# A nanobody interface with demethylmenaquinone methyltransferase

The target was a demethylmenaquinone methyltransferase from Bacillota, possibly a single domain of the protein. Its site combined a helical stretch near the N-terminus with neighboring loops and strands, offering both nonpolar and charged side chains.

Target sequence: MAHKFNPEKKEKLDNSWRREVLPPKETLLEMGLKSGDIMADIGCGIGYFTTEAAKIVGESGRVYGLDILDEMLRETEEKAKRESISNIETLKTEEYDLKLDDESVTYAFTVNVVHEVEDKELFLREISRVLKAGGKLAVIDFEKREMDMGPPLGHRISIEEMEACLEAVGFKVVKKYSFSDVFYGLLSEK

Starting nanobody sequence: QVQLQESGGGLVQAGGSLRLSCAASGRTWWIAAMGWFRQAPGKEREFVATILFYNGKTYYTDSVKGRFTISRDNAKNTVYLQMNSLKPDDTAVYYCAAEDIYGFGSSGYEGYAYWGQGTQVTVSS

The two are predicted to dock like this:
Amino acid sequence: MAHKFNPEKKEKLDNSWRREVLPPKETLLEMGLKSGDIMADIGCGIGYFTTEAAKIVGESGRVYGLDILDEMLRETEEKAKRESISNIETLKTEEYDLKLDDESVTYAFTVNVVHEVEDKELFLREISRVLKAGGKLAVIDFEKREMDMGPPLGHRISIEEMEACLEAVGFKVVKKYSFSDVFYGLLSEK
Amino acid sequence: QVQLQESGGGLVQAGGSLRLSCAASGRTWWIAAMGWFRQAPGKEREFVATILFYNGKTYYTDSVKGRFTISRDNAKNTVYLQMNSLKPDDTAVYYCAAEDIYGFGSSGYEGYAYWGQGTQVTVSS
């Protein structure tokens, strides 16, 4: 019978590509996440950013782990439990409905999600709805150039296209980032 | 999704060489890194080597450094493990594994979502 593949030595896996290109703590701090923030992690997946964000925002803050897939939420919950983190709440969402109240979060974060979304304006308006006035949105997605991995070039959304989408919804882009020439980041304000 | 198929295992004398191959098929653009793990009889599975696709950087466990080389053929979506100066302690089932771009892995090894069936390497005295 096959056994579950748990890393025996977690430190031997610190050489993963995600930790090299998008180290979770450093990325979140660089993109302005702060103690006390109420954060939405949109498309949280297995909780890669979610648990580190919870540590950054601290006891006075909270992180909502949002995903359309129950399996991802379960993975995020399990990771939070292993790390003894109590300020994460997971919510199963729909593509255009984040299931959060109007103006309920101070910071929204989404990585590798927008290029998969059919109606990008509708998606971004939903993020704007849940953000407080003056709240921040951090978006990370693939650079639009030929690479040996990642979505086909035609599926990618360039930083210029992403900035235009954000501005069309009313966000003001305040800072731009590059992560190892693989990803761009845009920090914007509602 | 992604399927991984190993080949190239077998029986070899100590001091000899083998080259393992891992062919990826399916949605291969989801793959951000590929690597090798091994499991010897009575031991837990251990990391051997990995290659990152975005910059080609490689990593090895200490016991194989200088003897094993991981490489990639982008045109064939194939990763190789060249194993030189083989020792009886290298005897194990070798598994190919792949890290994806989205984090769709199960719990366990973070990011390693896809696994091959394994190929046996046996190093005789």
């Amino acid at each position: 019978m096959a056994h579950k593949f748990n890393p025996e030595k977690k430190e031997k896996l610190d050489n993963s590509w995600r930790r090299e290109v998008l180290p979770p703590k450093e990325t979140l701090l660089e993109m302005g996440l702060k103690s006390g923030d109420i954060m939405a992690d949109i498309g949280c997946g297995i909780g890669y950013f979610t648990t580190e964000a919870a540590k950054i925002v601290g006891e006075s803050g909270r992180v909502y782990g949002l995903d359309i897939l129950d399996e991802m939420l379960r993975e995020t919950e399990e990771k939070a439990k292993r790390e003894s983190i109590s300020n994460i709440e997971t919510l199963k969402t729909e593509e255009y409905d984040l299931k959060l109240d109007d103006e309920s979060v101070t910071y929204a974060f989404t990585v590798n999600v927008v290029h998969e979304v059919e109606d990008k304006e509708l998606f971004l308006r939903e993020i704007s709805r849940v953000l407080k006035a003056g709240g921040k949105l951090a978006v990370i997605d693939f650079e639009k150039r030929e690479m040996d991995m990642g979505p086909p070039l035609g599926h990618r959304i360039s930083i210029e296209e992403m900035e235009a989408c954000l501005e069309a919804v009313g966000f003001k882009v305040v800072k731009k980032y590059s992560f190892s020439d693989v990803f761009y980041g845009l920090l914007s304000e509602k | 999704q992604v399927q991984l198929q190993e080949s190239g295992g077998g029986l070899v004398q100590a001091g000899g060489s083998l080259r393992l191959s891992c062919a990826a098929s399916g949605r291969t653009w989801w793959i951000a890194a590929m690597g090798w793990f091994r499991q010897a009889p009575g031991k837990e599975r251990e990391f051997v080597a990995t290659i990152l696709f975005y910059n080609g950087k490689t990593y090895y466990t200490d016991s194989v450094k200088g003897r094993f080389t991981i490489s990639r053929d982008n045109a064939k979506n194939t990763v190789y493990l060249q194993m030189n100066s083989l020792k009886p302690d290298d005897t194990a089932v070798y598994y190919c594994a792949a890290e994806d771009i989205y984090g769709f892995g199960s719990s366990g090894y973070e990011g390693y979502a896809y696994w091959g069936q394994g190929t046996q390497v046996t190093v005789s005295s």

Residues are numbered sequentially along each chain, not by an antibody convention. All structures and outcomes here were computed, and none was tested experimentally. Each mutant was compared with the parent, the best design up to that point.

## The edges of the site

Tyr109→Ile/Glu110→Ile, in CDR3, was predicted to diminish binding. The parent's Tyr109 had rested on target Phe5 and Leu13, and its Glu110 had formed a salt bridge with target Arg19. Isoleucine offers neither a ring nor a charge, and the mutant could not be placed reliably.

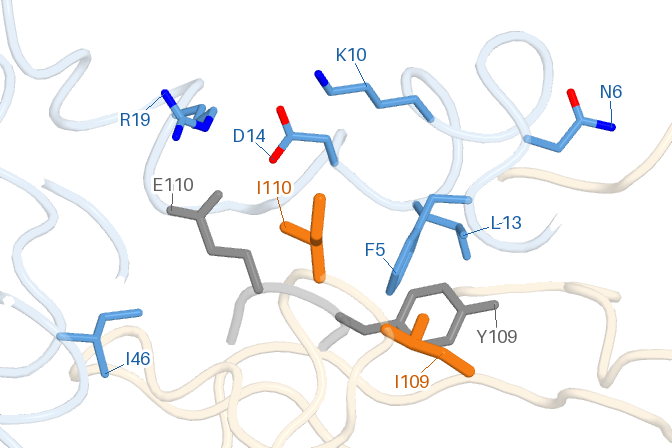
Tyr109→Ile/Glu110→Ile near target Phe5, Leu13 and Arg19, with old side chains in gray, new ones in orange and target residues in blue. Only one of the repeated predictions is pictured each time, with dashes for its possible hydrogen bonds; only those that persist from model to model count as bonds in the text.

Tyr59→Trp, in CDR2, was computed to be unfavorable. Tryptophan preserved the packing against target Asn15 but lost the hydrogen bond to target Glu20, suggesting that tyrosine's hydroxyl mattered.

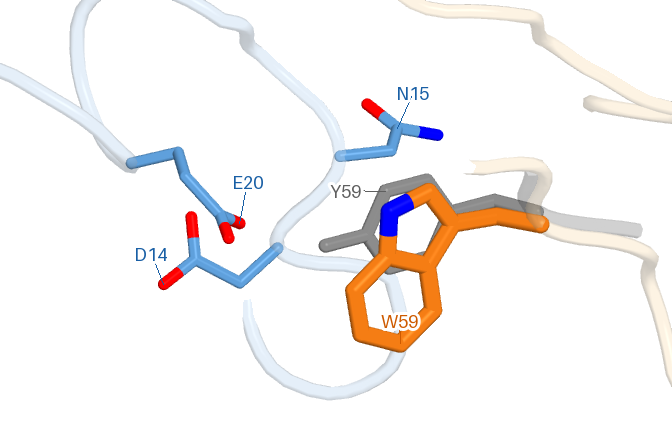
Tyr59→Trp with target Asp14, Asn15 and Glu20.

## The surface around target Trp17 and Arg18

The CDR3 mutant Ile101→Ala/Gly108→Ser was predicted to bind more weakly, and its orientation was uncertain. Ile101 had nestled against target Trp17, Phe142 and Gly150, whereas Gly108 only grazed target Phe5. Alanine may have underfilled the hydrophobic patch, although the serine could also have contributed.

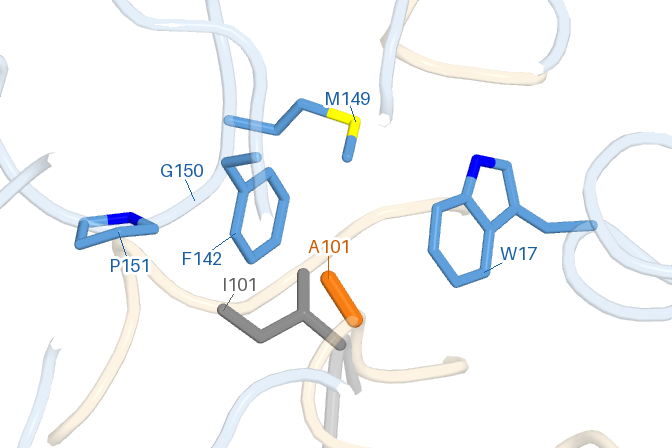
Ile101→Ala with target Trp17, Phe142, Met149 and Gly150.

Gly103→Trp, also in CDR3, was predicted to destabilize the complex. The glycine had just brushed target Arg18 and Ile46, and with tryptophan no dependable arrangement emerged. Space may have been limited, or the loop may have needed glycine's backbone freedom.

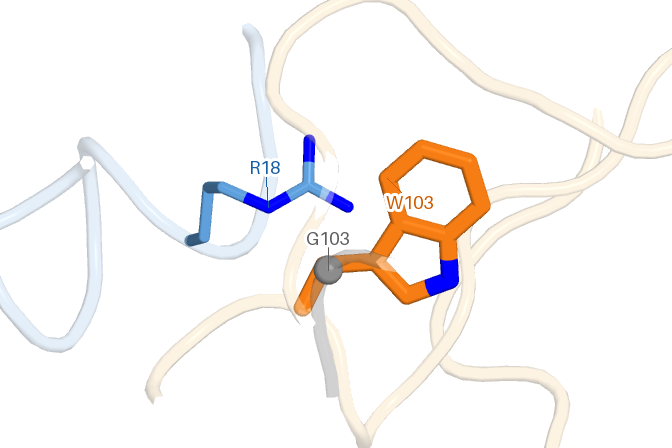
Gly103→Trp beside target Arg18.

Ala32→Trp/Gly103→Phe was predicted to be severely damaging. Ala32, in CDR1, had sat against target Trp17, and Gly103 near target Arg18. Two large rings in place of very small residues plausibly crowded the interface, though the modelled complex was too uncertain to show this.

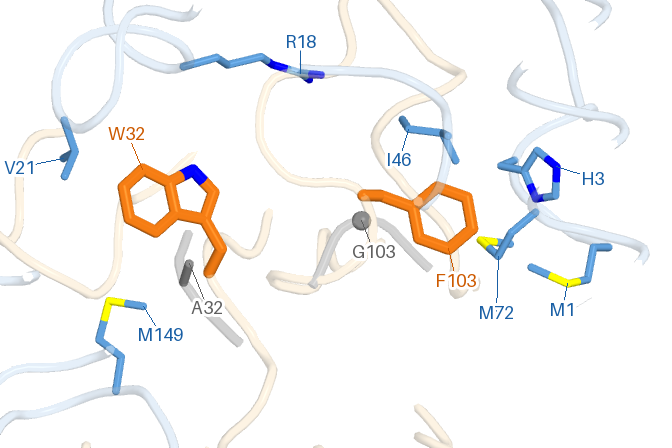
Ala32→Trp/Gly103→Phe with target residues including Arg18, Val21, Ile46 and Met149.

## CDR2 and CDR3 across the site

For Tyr59→Thr/Tyr112→Ala, the computed effect was unfavorable. Binder Thr59 hydrogen-bonded to target Asn15 instead of Glu20, and Ala112 in CDR3 gave up a faint contact with target Leu13. The nanobody shifted, bringing its Glu99 against target Arg18. As with tryptophan at 59, losing the Glu20 bond was a possible cause.

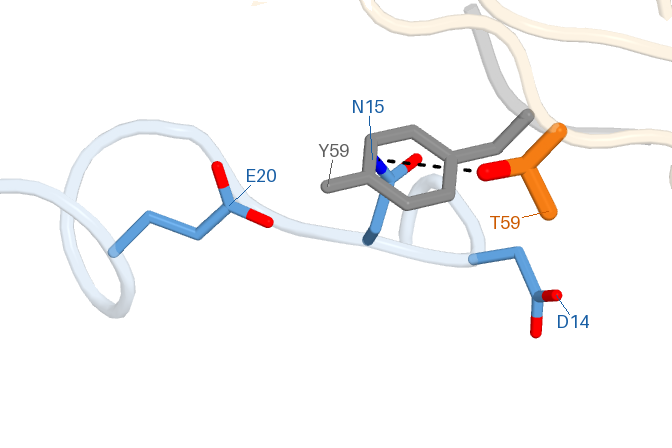
Tyr59→Thr with target Asp14, Asn15 and Glu20.

Tyr54→Met/Gly103→Leu was predicted to diminish binding and gave no trustworthy structure. Tyr54, in CDR2, had hydrogen-bonded to target Glu20 and covered Val21 and Val182. Methionine removed both ring and hydroxyl, while leucine again added bulk at binder position 103, so either might have been responsible.

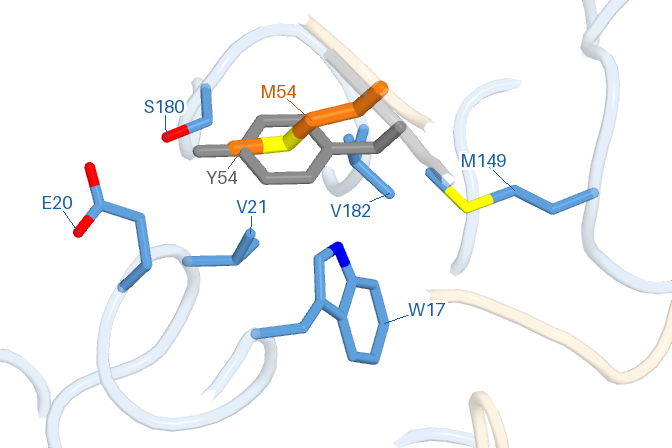
Tyr54→Met with target Glu20, Val21, Met149 and Val182.

With Leu52→Asn/Ile101→Met, the nanobody was predicted to bind much more weakly. Leu52 in CDR2 and Ile101 in CDR3 had both leaned on target Trp17. A polar amide and a long, flexible chain may have suited that ring poorly, but their placement remained unresolved.

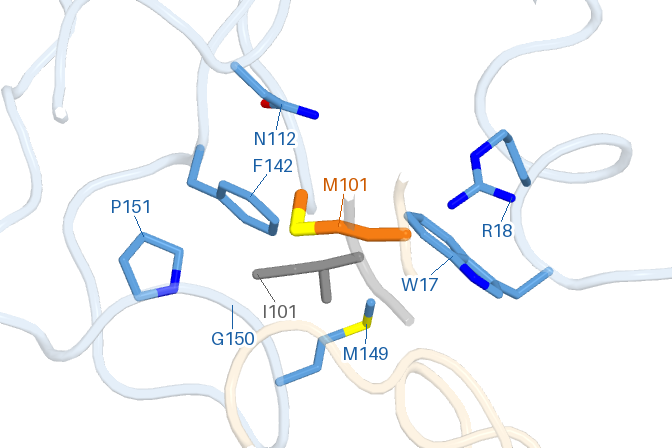
Ile101→Met with target Trp17, Phe142, Met149 and Gly150.

Ala32→Thr/Ser107→Ala was computed to be highly unfavorable, leaving the binding geometry unclear. Ser107, in CDR3, had only skimmed target Phe5 and Glu75, while Ala32 lay against Trp17. Even threonine may have been too large there, although it was never tested alone.

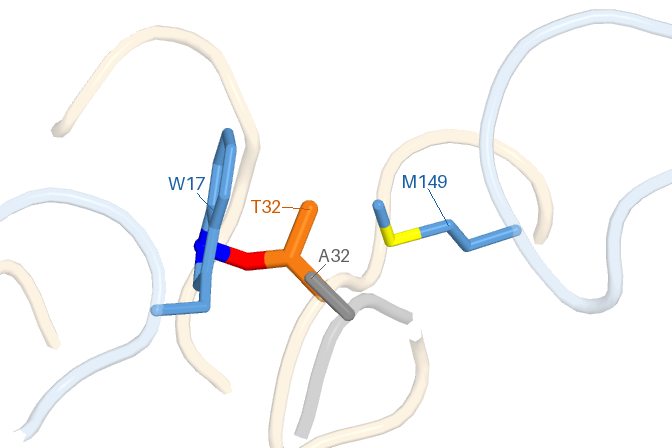
Ala32→Thr with target Trp17 and Met149.

The CDR3 pair Tyr102→Asp/Tyr109→Trp was predicted to be damaging, and no convincing complex formed in the model. Tyr102 had packed against target Asn112 and His115 and hydrogen-bonded to His115 and Glu116. Aspartate is shorter and might have been repelled by Glu116, while tryptophan enlarged the ring that had faced target Phe5 and Leu13.

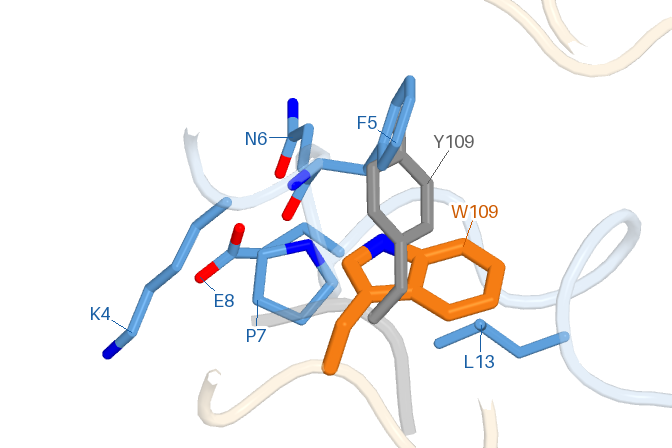
Tyr109→Trp with target residues including Phe5, Pro7 and Leu13.

## The patch around target Met149

Phe53→Leu, in CDR2, was predicted to destabilize the complex. The phenylalanine had lain against target Met149, and the mutant had no well-defined position. Aromatic rings pair well with methionine's sulfur, an interaction leucine could not have reproduced.

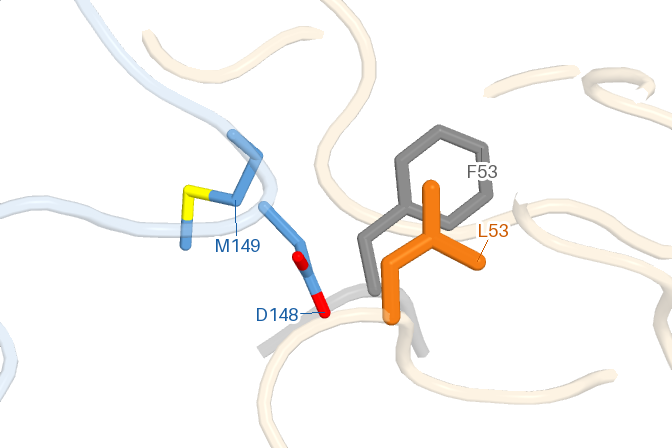
Phe53→Leu with target Asp148 and Met149.

Next door, Tyr54→Leu was predicted to diminish binding sharply, with no reliable fit to the target. Leucine could not hydrogen-bond to target Glu20 and lacked a flat face for Val21 and Val182. This mutant did not separate the value of the hydroxyl from that of the ring.

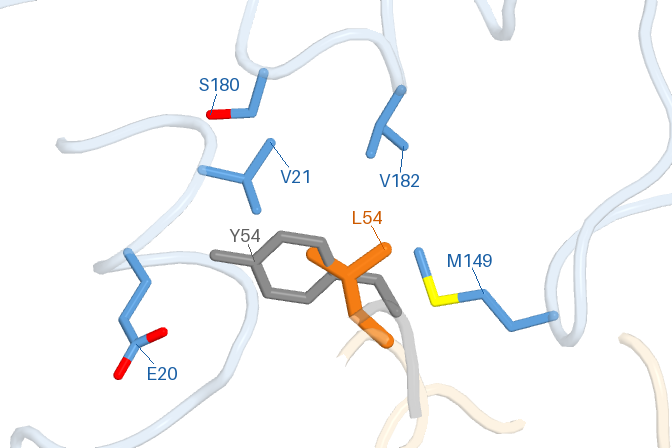
Tyr54→Leu with target Glu20, Val21, Ser180 and Val182.

Ile101→Val was predicted to boost binding and became the parent. Valine retained target Trp17, Phe142 and Gly150 and added Met149. Binder Phe47 met target Asn15, binder Arg72 formed a salt bridge with target Asp148, and binder Glu99 hydrogen-bonded to the target's Arg18 backbone. In exchange, binder Trp29, Phe53 and Asp100 lost their respective contacts with target Pro152, Met149 and Arg18. One carbon fewer, with the branching preserved, may have let the loop settle more comfortably.

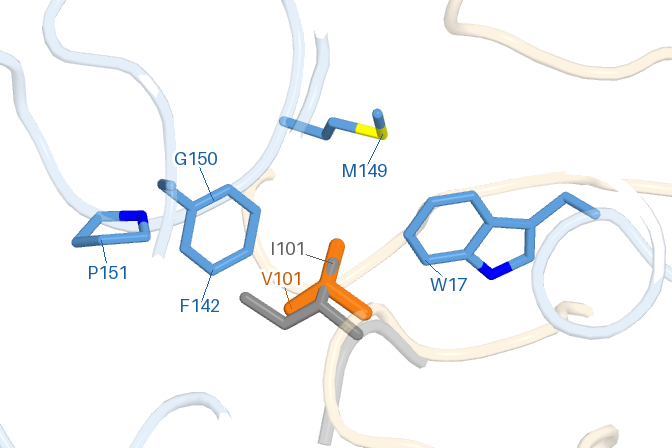
Ile101→Val with target Trp17, Phe142, Met149 and Gly150.

Trp30→Arg/Tyr54→Phe was computed to be favorable, and both replacements were carried forward. Neither residue at CDR1 position 30 touched the target consistently. In the valine parent, Tyr54 already lacked its hydrogen bond and lay on target Val21, Met149, Ser180 and Val182. Phenylalanine kept these neighbors and added packing against target Glu20, as did binder Leu52, while the new Phe47 and Glu99 contacts lapsed. The ring thus appeared to matter more than the hydroxyl, though Arg30 may have shared in the gain.

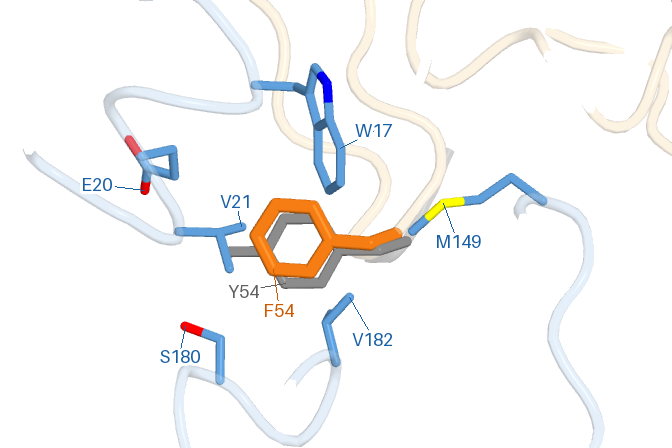
Tyr54→Phe with target Glu20, Val21, Met149, Ser180 and Val182.

## Contacts near target His115 and Trp17

Asp100→Leu/Tyr102→Trp, in CDR3, was predicted to destabilize the complex greatly, and its structure was uncertain. Asp100 had made only glancing contact with target Trp17, whereas Tyr102 had packed against target Asn112, His115 and Phe142 and hydrogen-bonded to His115. Tryptophan may have fitted this partly polar spot badly, or leucine may have disturbed the loop.

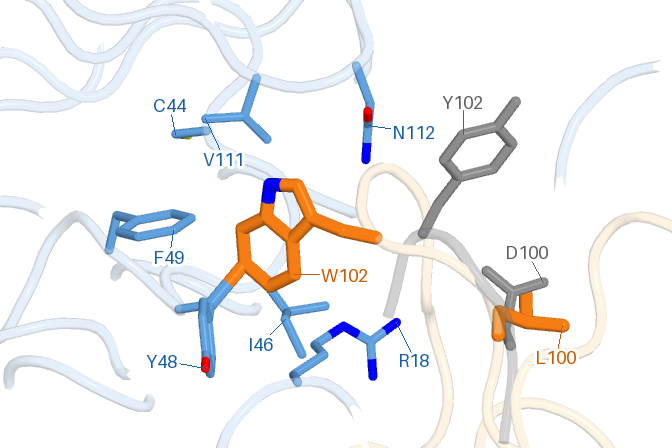
Asp100→Leu/Tyr102→Trp with target residues including Arg18, Ile46, Tyr48 and Asn112.

Leu52→Phe/Phe104→Leu was predicted to be advantageous, and both replacements were kept. Binder Phe52 held on to target Trp17 and Glu20 and also reached Ser16, while Leu104 in CDR3 largely withdrew from target Met72. Binder Tyr102 regained its hydrogen bond to target Glu116, and binder Phe54 lost its Glu20 packing. Broader coverage by Phe52 was a plausible explanation, but neither replacement was isolated.

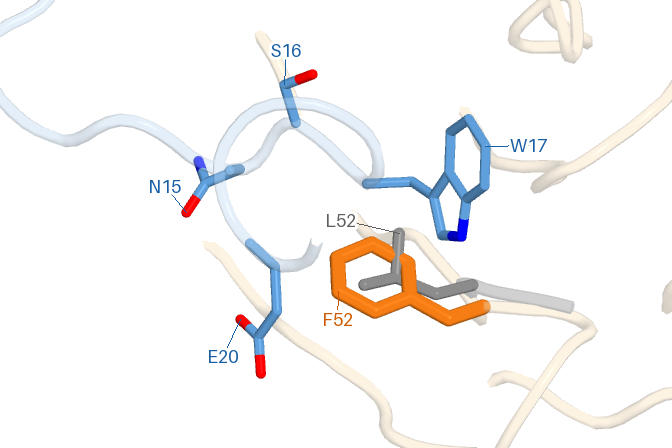
Leu52→Phe with target Asn15, Ser16, Trp17 and Glu20.

## What the target favored

The best design combined Trp30→Arg/Leu52→Phe/Tyr54→Phe/Ile101→Val/Phe104→Leu. It was predicted to bind much more tightly than the starting nanobody, with moderate confidence in the modelled interface.

Final sequence: QVQLQESGGGLVQAGGSLRLSCAASGRTWRIAAMGWFRQAPGKEREFVATIFFFNGKTYYTDSVKGRFTISRDNAKNTVYLQMNSLKPDDTAVYYCAAEDVYGLGSSGYEGYAYWGQGTQVTVSS

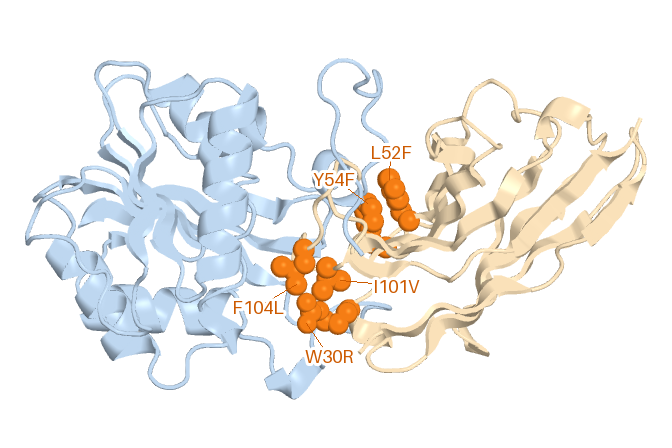
The final complex, with the target in pale blue, the binder in pale orange and the changed side chains as orange spheres.

The predictions favored nonpolar coverage of the target's Trp17, Val21, Phe142, Met149 and Val182. The binder supplied this with aromatic rings at 52 and 54, a small alanine at 32 and a compact, branched valine at 101.

Around that core, the preferred designs kept binder Tyr59 hydrogen-bonded to target Glu20, and binder Tyr102 at target His115 and Glu116. Binder Glu110 formed a salt bridge with target Arg19. Binder Trp29, Lys57, Arg72 and Glu99 also held target Gly150, Glu20, Asp148 and the Ser16–Trp17 segment, respectively, but were never varied.

The predictions disfavored tryptophan at binder positions 59 and 103, and leucine at 53 or 54 in the starting design. Less certainly, because the evidence came from paired replacements, they argued against enlarging Ala32, making position 52 polar, putting alanine or methionine at 101, or giving up Tyr102, Tyr109 or Glu110.